# Editing a minibinder against NsrR

The target is the HTH-type transcriptional repressor NsrR from Bacteroidota.

Target sequence: MFSKTCEYAIRALIFIAQKSKDGSRIGIKDISSGIDSPEYFIAKILQDLSRKGFVQSAKGPNGGFYMDDANLEQSVADIVREIDGDKLFSGCGLGLKECSEDHPCPIHNDFKHIRQEIKTMLEESRIQLFVENLDLKLTFLKQ

Starting binder: HNPSGMTERQRRRKARRAKRMSMVLIEAKKNLRRLLRKHGGDPNHPEVRQYRKMVEEAEQRLYAYMKEELPPEDYERHLRIYAEMQRANQ

Predicted starting complex, target first:
Amino acid sequence: MFSKTCEYAIRALIFIAQKSKDGSRIGIKDISSGIDSPEYFIAKILQDLSRKGFVQSAKGPNGGFYMDDANLEQSVADIVREIDGDKLFSGCGLGLKECSEDHPCPIHNDFKHIRQEIKTMLEESRIQLFVENLDLKLTFLKQ
Amino acid sequence: HNPSGMTERQRRRKARRAKRMSMVLIEAKKNLRRLLRKHGGDPNHPEVRQYRKMVEEAEQRLYAYMKEELPPEDYERHLRIYAEMQRANQ
Repeated sequence: MFSKTCEYAIRALIFIAQKSKDGSRIGIKDISSGIDSPEYFIAKILQDLSRKGFVQSAKGPNGGFYMDDANLEQSVADIVREIDGDKLFSGCGLGLKECSEDHPCPIHNDFKHIRQEIKTMLEESRIQLFVENLDLKLTFLKQ
Repeated sequence: HNPSGMTERQRRRKARRAKRMSMVLIEAKKNLRRLLRKHGGDPNHPEVRQYRKMVEEAEQRLYAYMKEELPPEDYERHLRIYAEMQRANQ
């Protein structure tokens, strides 16, 4: 469903949101450990996301990543569109570039209904709500 | 603690968090009902018992937050809100 990059990006952003609530800045090593991601991989992802405004970073010895209020209001859909594009939300279930209402693939009509439900769920999935799940110990970012 | 010197911005922020935690608890209780149905309504199934314990502990965290962090008026109001949310999702 999501690319590997997108999977780690979502988990990293939620982890940073949780751990930076008290004003802490979160370093790559702690993020890598917190979501069981290779450091080199998550570092590349977070550099790109920071450049695009999805997460904040501070330089210096007390530096690291954090989330501001606007970042906390981001949806998972915003993140997915940035990393994986629009394929999950409007793409063909069989990968046909010309798949449309006027030129449907064999599963188009059945699949578009499910895709709309996924889109709605992702748009309603705010970063801050997932932080509450983690703080309540109802969900987890690693095994 | 709920200090009387809390700013209005701080007060609203804490109230919004209590609402988010309540919403999370309501969804968790829905998930518990689904898990119970998955296991034939058996409340003693290990997965059901484990998740029920997690939900109960999460609910105690919500009540503790409301009591410790909200001003007394907001605490009483949010207890009523959460009770209504629970009833609406029965």

All structures and binding effects here are computed estimates, untested by experiment.

## Gly41 to Asn

Binder Gly41 sits in a loop and has no lasting target contact. On a quick pass, the mutant is predicted to be binding-neutral. Asn41 also stays clear of the target, and the starting design remains the incumbent.

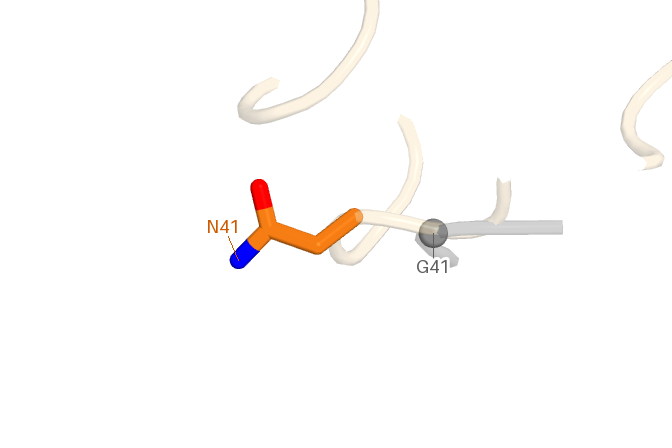
Gly41 to Asn, with the old residue gray and the new orange; target residues, blue in these close-ups, are too distant to appear. Dashes in these pictures mark polar contacts in a single prediction; the description keeps to bonds found in a majority of the models.

## Arg13 to His, Val24 to Thr

In binder helix 1, Arg13 grazes target Asp69, and Val24 rests against target Asn133 and Leu136. Calculations indicate that the pair is neutral toward complex formation, so it is not kept. His13 makes no stable contact, while Thr24, similar in shape to valine, retains both neighbors and adds target Glu132. Binder Arg17 trades Glu132, salt bridge included, for target Lys21, and binder Met21 reaches Glu132.

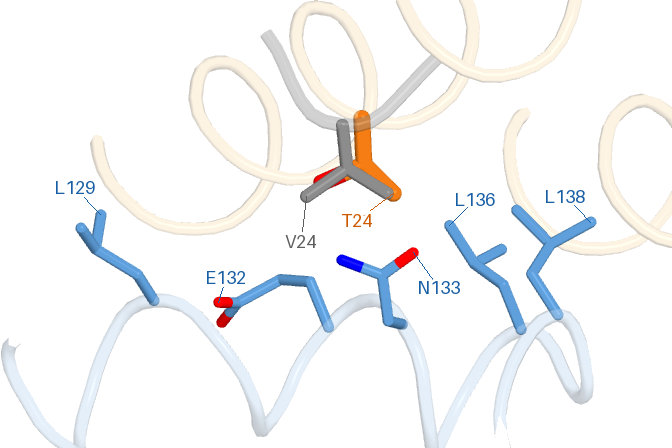
Val24 to Thr, with target Leu129, Glu132, Asn133, Leu136 and Leu138.

## Ala28 to Val, Leu62 to Phe

Binder Ala28 in helix 1 meets target Leu138, and Leu62 in helix 2 brushes target Leu136. The mutant is expected to bind about as well as the incumbent, which stays. Both larger side chains keep their contacts. Binder Met21 gains target Glu132, but binder Met54 loses target Phe140 and binder Ala58 loses Leu136, so the extra bulk may merely redistribute packing.

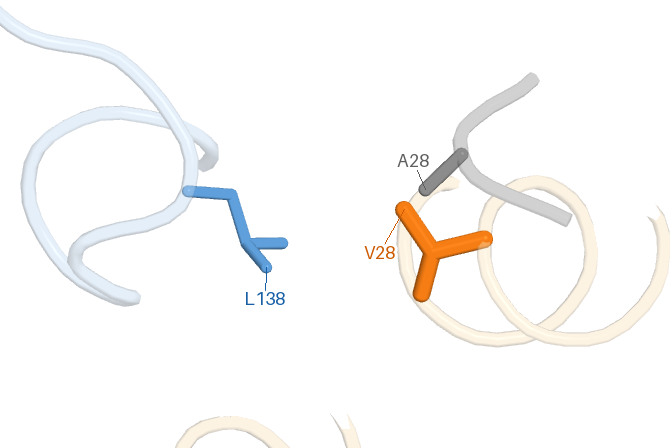
Ala28 to Val, with target Leu138.

## Arg20 to Lys, Ala28 to Trp

Binder Arg20 in helix 1 lies against target Gln128 and Leu129 and forms a salt bridge with Glu132, while Ala28 touches target Leu138. Following these edits, predicted binding is sharply reduced, and both are dropped. No reliable bound structure emerges. Lysine keeps the charge but loses arginine's reach, and tryptophan may crowd Leu138; either could be responsible.

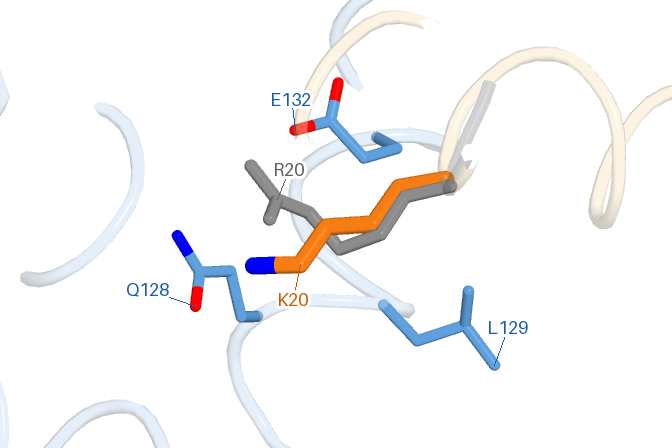
Arg20 to Lys overlaid on the incumbent's pose, with target Gln128, Leu129 and Glu132.

## Val24 to Thr, Leu25 to Phe

These neighbors in binder helix 1 both contact target Leu136, and Val24 also meets Asn133. At first look, the pair is predicted to hurt binding and is discarded. The binder's placement becomes uncertain. Thr24 is tolerated alongside His13, so suspicion falls on Phe25, whose rigid ring may fit poorly against Leu136.

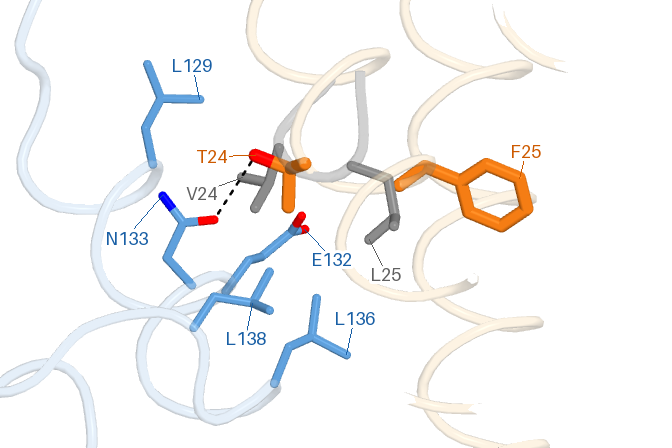
Val24 to Thr and Leu25 to Phe, with target Leu129, Glu132, Asn133, Leu136 and Leu138.

## Arg20 to Ser, Arg61 to Lys

Binder Arg20 pairs with target Glu132. In helix 2, binder Arg61 lies along target Leu136 and Lys137 and hydrogen-bonds to the Leu136 backbone, its positive charge close to that of Lys137. Calculations indicate that the edits strongly disfavor complex formation, so the incumbent stays. No dependable pose results. Serine cannot form the salt bridge, and lysine may weaken the hydrogen bond while retaining the repulsion, but their effects cannot be separated.

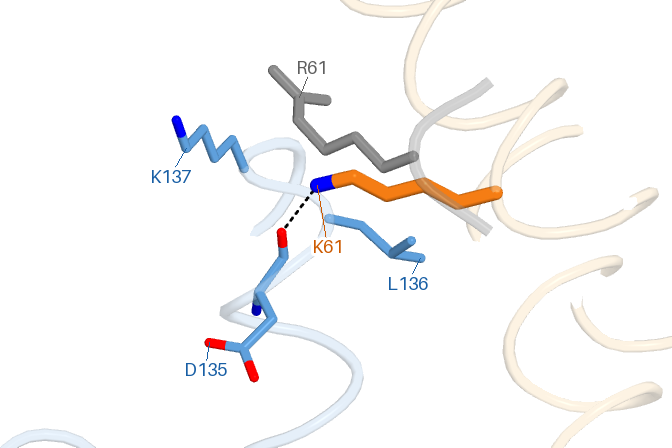
Arg61 to Lys, with target Asp135, Leu136 and Lys137.

## Arg61 to Leu, Tyr75 to Ser

Binder Arg61 bonds to the target Leu136 backbone beside the like-charged Lys137, while Tyr75 in helix 3 has no persistent target contact. The mutant is predicted to bind better and becomes the incumbent.

Leu61 still covers Leu136 and Lys137, without the hydrogen bond or the charge clash, and Ser75 stays off the target. Binder Arg17 gains target Lys21, and binder Met21 gains target Glu132. Relief of repulsion is a plausible reason, though the edit at 61 is not tested alone.

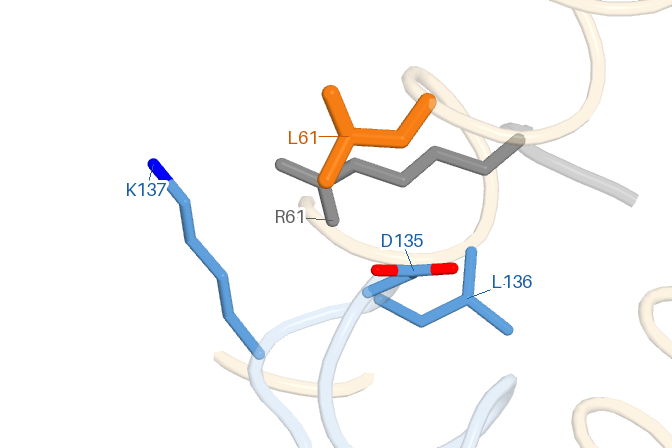
Arg61 to Leu, with target Asp135, Leu136 and Lys137.

## Ala58 to Val

Binder Ala58 in helix 2 nestles against target Leu136 and Leu138. With this edit, modeled binding drops steeply, and alanine stays. The mutant has no trustworthy bound arrangement. Valine's branched side chain probably overfills the space by the two leucines, and it also suits a helix less well.

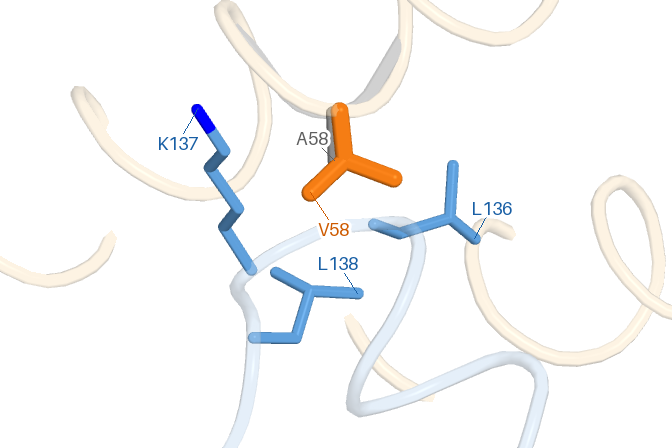
Ala58 to Val overlaid on the incumbent's pose, with target Leu136, Lys137 and Leu138.

## Met21 to Tyr

Binder Met21 in helix 1 touches target Glu132 and Leu136. On a quick pass, the edit is predicted to help binding, and it joins the incumbent. Tyr21 keeps both contacts and adds packing and a hydrogen bond with target Asp135, although binder Arg20 loses target Gln128. Tyrosine likely suits this mixed surface because its ring can cover the leucine while its hydroxyl can engage an acid.

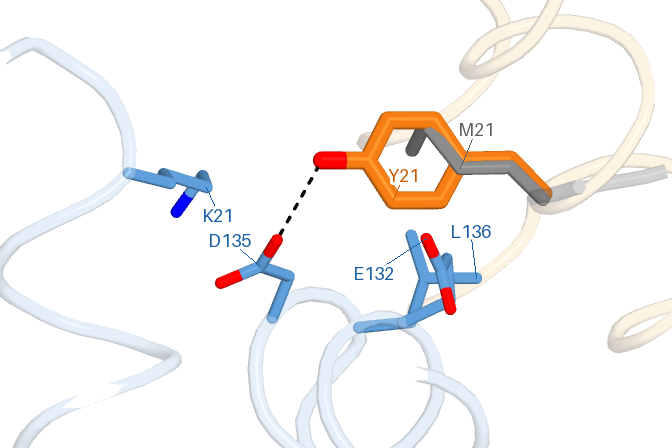
Binder Met21 to Tyr, with target Lys21, Glu132, Asp135 and Leu136.

## Arg13 to Lys, Glu27 to Gln

In the incumbent, neither of these binder helix 1 residues contacts the target consistently. Calculations indicate that the pair favors complex formation, and both edits are carried forward. Lys13 only skims target Lys21, and Gln27 stays out of contact. The contacts do not explain the gain.

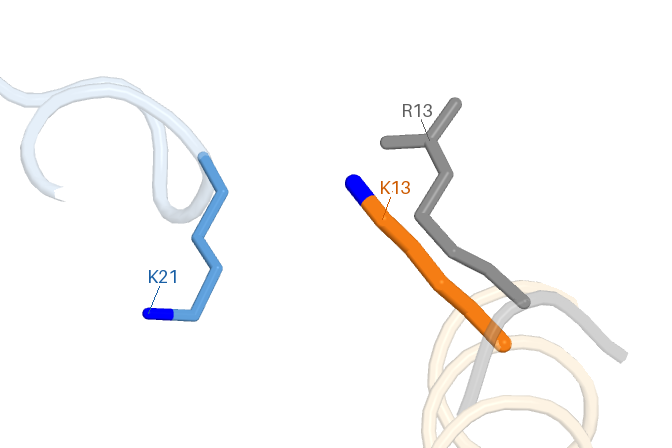
Arg13 to Lys, with target Lys21.

## Arg20 to His

Binder Arg20 lies against target Glu132 and forms a salt bridge with it. Relative to the incumbent, the mutant is expected to bind far worse, so arginine stays. No convincing pose is found. Histidine is shorter and mostly uncharged, and probably cannot sustain the bridge. This lone edit suggests that losing Arg20 also contributes to the declines with the lysine and serine mutants.

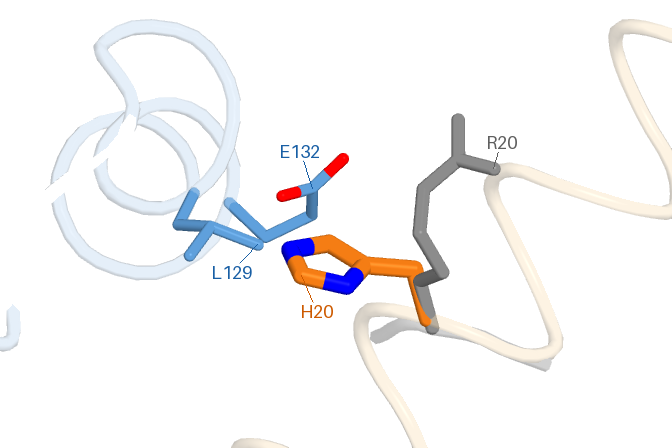
Arg20 to His overlaid on the incumbent's pose, with target Leu129 and Glu132.

## Ser22 to Ala

Binder Ser22 in helix 1 has no lasting target contact. After the edit, predicted binding is essentially unaltered, and serine is retained. Ala22 does not engage the target either, despite following Tyr21 directly.

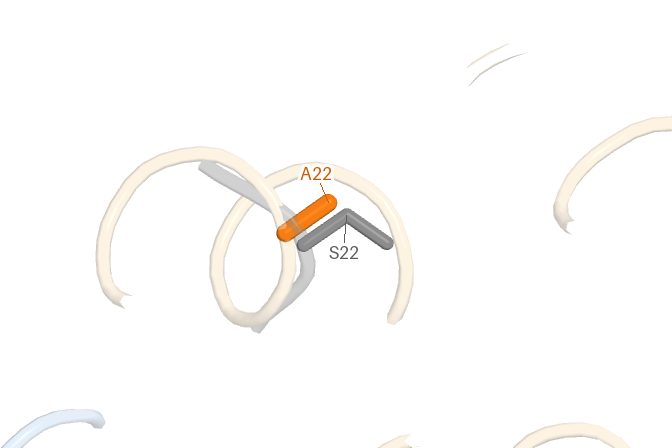
Ser22 to Ala, with no target residue near enough to draw.

## Tyr21 to Leu, Met54 to Leu

Binder Tyr21 spans target Glu132, Asp135 and Leu136, hydrogen-bonding to Asp135, and Met54 in helix 2 meets target Leu138 and Phe140. At first look, the pair is predicted to hurt binding badly and is dropped. The complex cannot be modeled reliably. Leu21 lacks the ring and hydroxyl, while Leu54 lacks methionine's flexible reach, and either loss could matter.

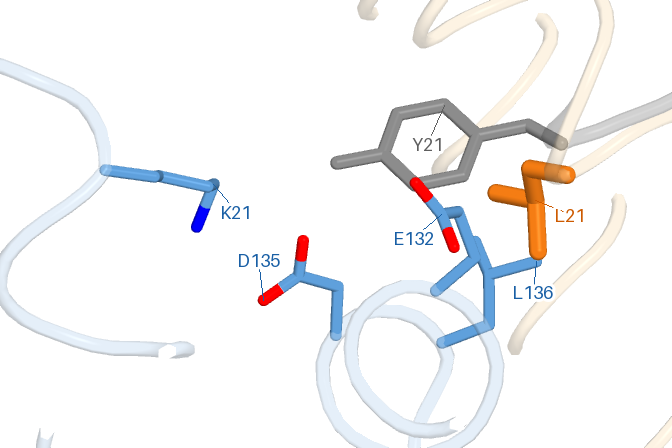
Binder Tyr21 to Leu overlaid on the incumbent's pose, with target Lys21, Glu132, Asp135 and Leu136.

## Glu8 to Pro, Glu69 to Asn

Binder Glu8 in helix 1 and Glu69 in helix 2 make no stable target contacts. Calculations indicate no real effect on complex formation, so the incumbent stands. Neither replacement engages the target, and proline is perhaps tolerated because it sits near the start of the helix.

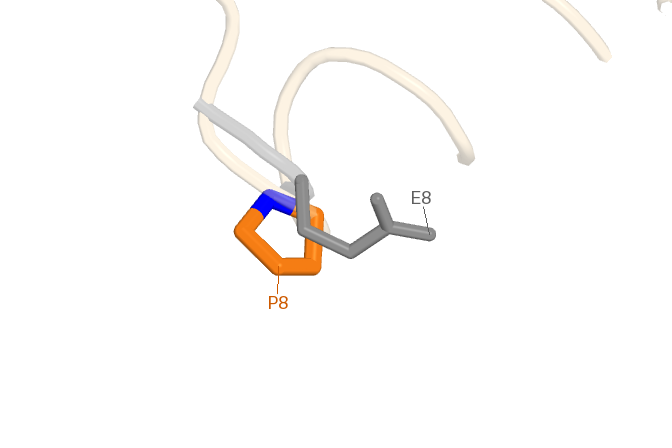
Glu8 to Pro, with no target residue in range.

## Arg17 to Val, Tyr21 to Ile

In binder helix 1, Arg17 leans on target Lys21, and Tyr21 contacts target Glu132, Asp135 and Leu136. The mutant is expected to bind much worse than the incumbent and is not kept. Its position on the target is unresolved. Isoleucine cannot make tyrosine's hydrogen bond to Asp135, valine may fall short of Lys21, and both are poorer helix formers than arginine. Neither edit can be singled out.

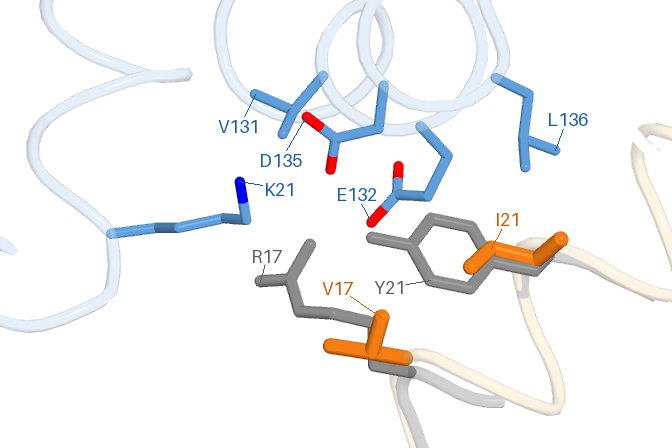
Binder Tyr21 to Ile and Arg17 to Val overlaid on the incumbent's pose, with target Lys21, Val131, Glu132, Asp135 and Leu136.

## Gln50 to Asn

Binder Gln50 in helix 2 has no regular target contact. Following the edit, computed binding is about the same, and glutamine stays. The shorter Asn50 likewise remains off the interface.

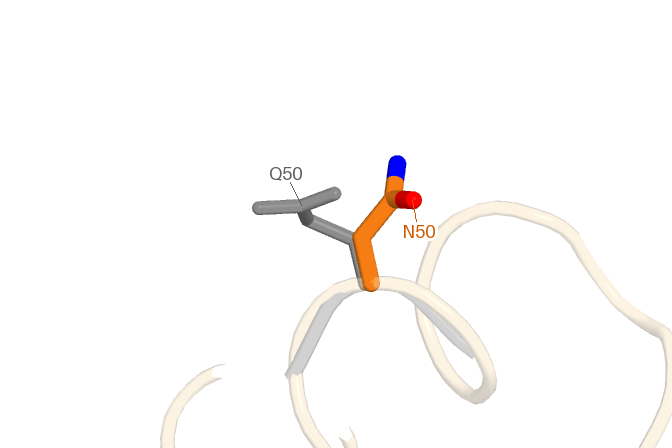
Gln50 to Asn, with no target residue close enough to show.

## The resulting design

The best design carries Arg13 to Lys, Met21 to Tyr, Glu27 to Gln, Arg61 to Leu and Tyr75 to Ser. It is predicted to bind far better than the start, with a confidently modeled interface.

Final binder: HNPSGMTERQRRKKARRAKRYSMVLIQAKKNLRRLLRKHGGDPNHPEVRQYRKMVEEAEQLLYAYMKEELPPEDSERHLRIYAEMQRANQ

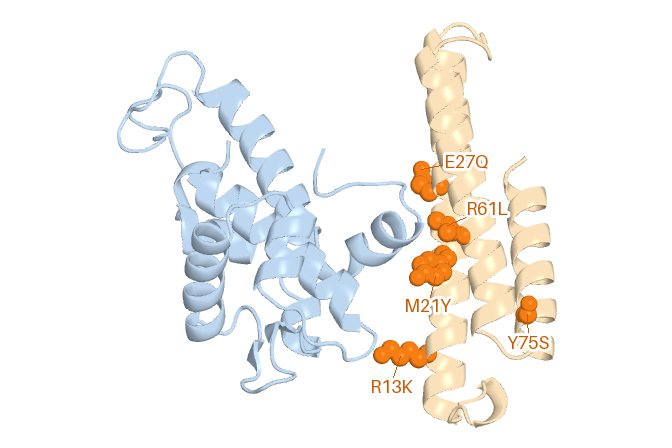
The final complex, target pale blue and binder pale orange, with side chains that differ from the start as orange spheres.

## What this target wants

The predictions favor a hydrophobic face around target Leu136, Leu138 and Phe140. Binder Val24, Leu25 and Leu61 cover Leu136, Ala28 and Met54 meet Leu138, Met54 also reaches Phe140, and Ala58 touches both leucines. Position 58 appears to need a very small side chain. Thr24 and Val28 are tolerated in paired edits, whereas aromatics at 25 or 28 are suspect. Beside target Lys137, an uncharged, nonpolar residue at binder position 61 seems preferable, though that evidence also comes from a pair.

Along the target's acidic edge, the predictions favor binder Arg20 for the salt bridge to Glu132 and binder Tyr21 for packing and a hydrogen bond to Asp135. Replacing either is best avoided, as every mutant that does so has much weaker predicted binding. Edits away from the interface are mostly neutral in the models, apart from the unexplained gain with Lys13 and Gln27.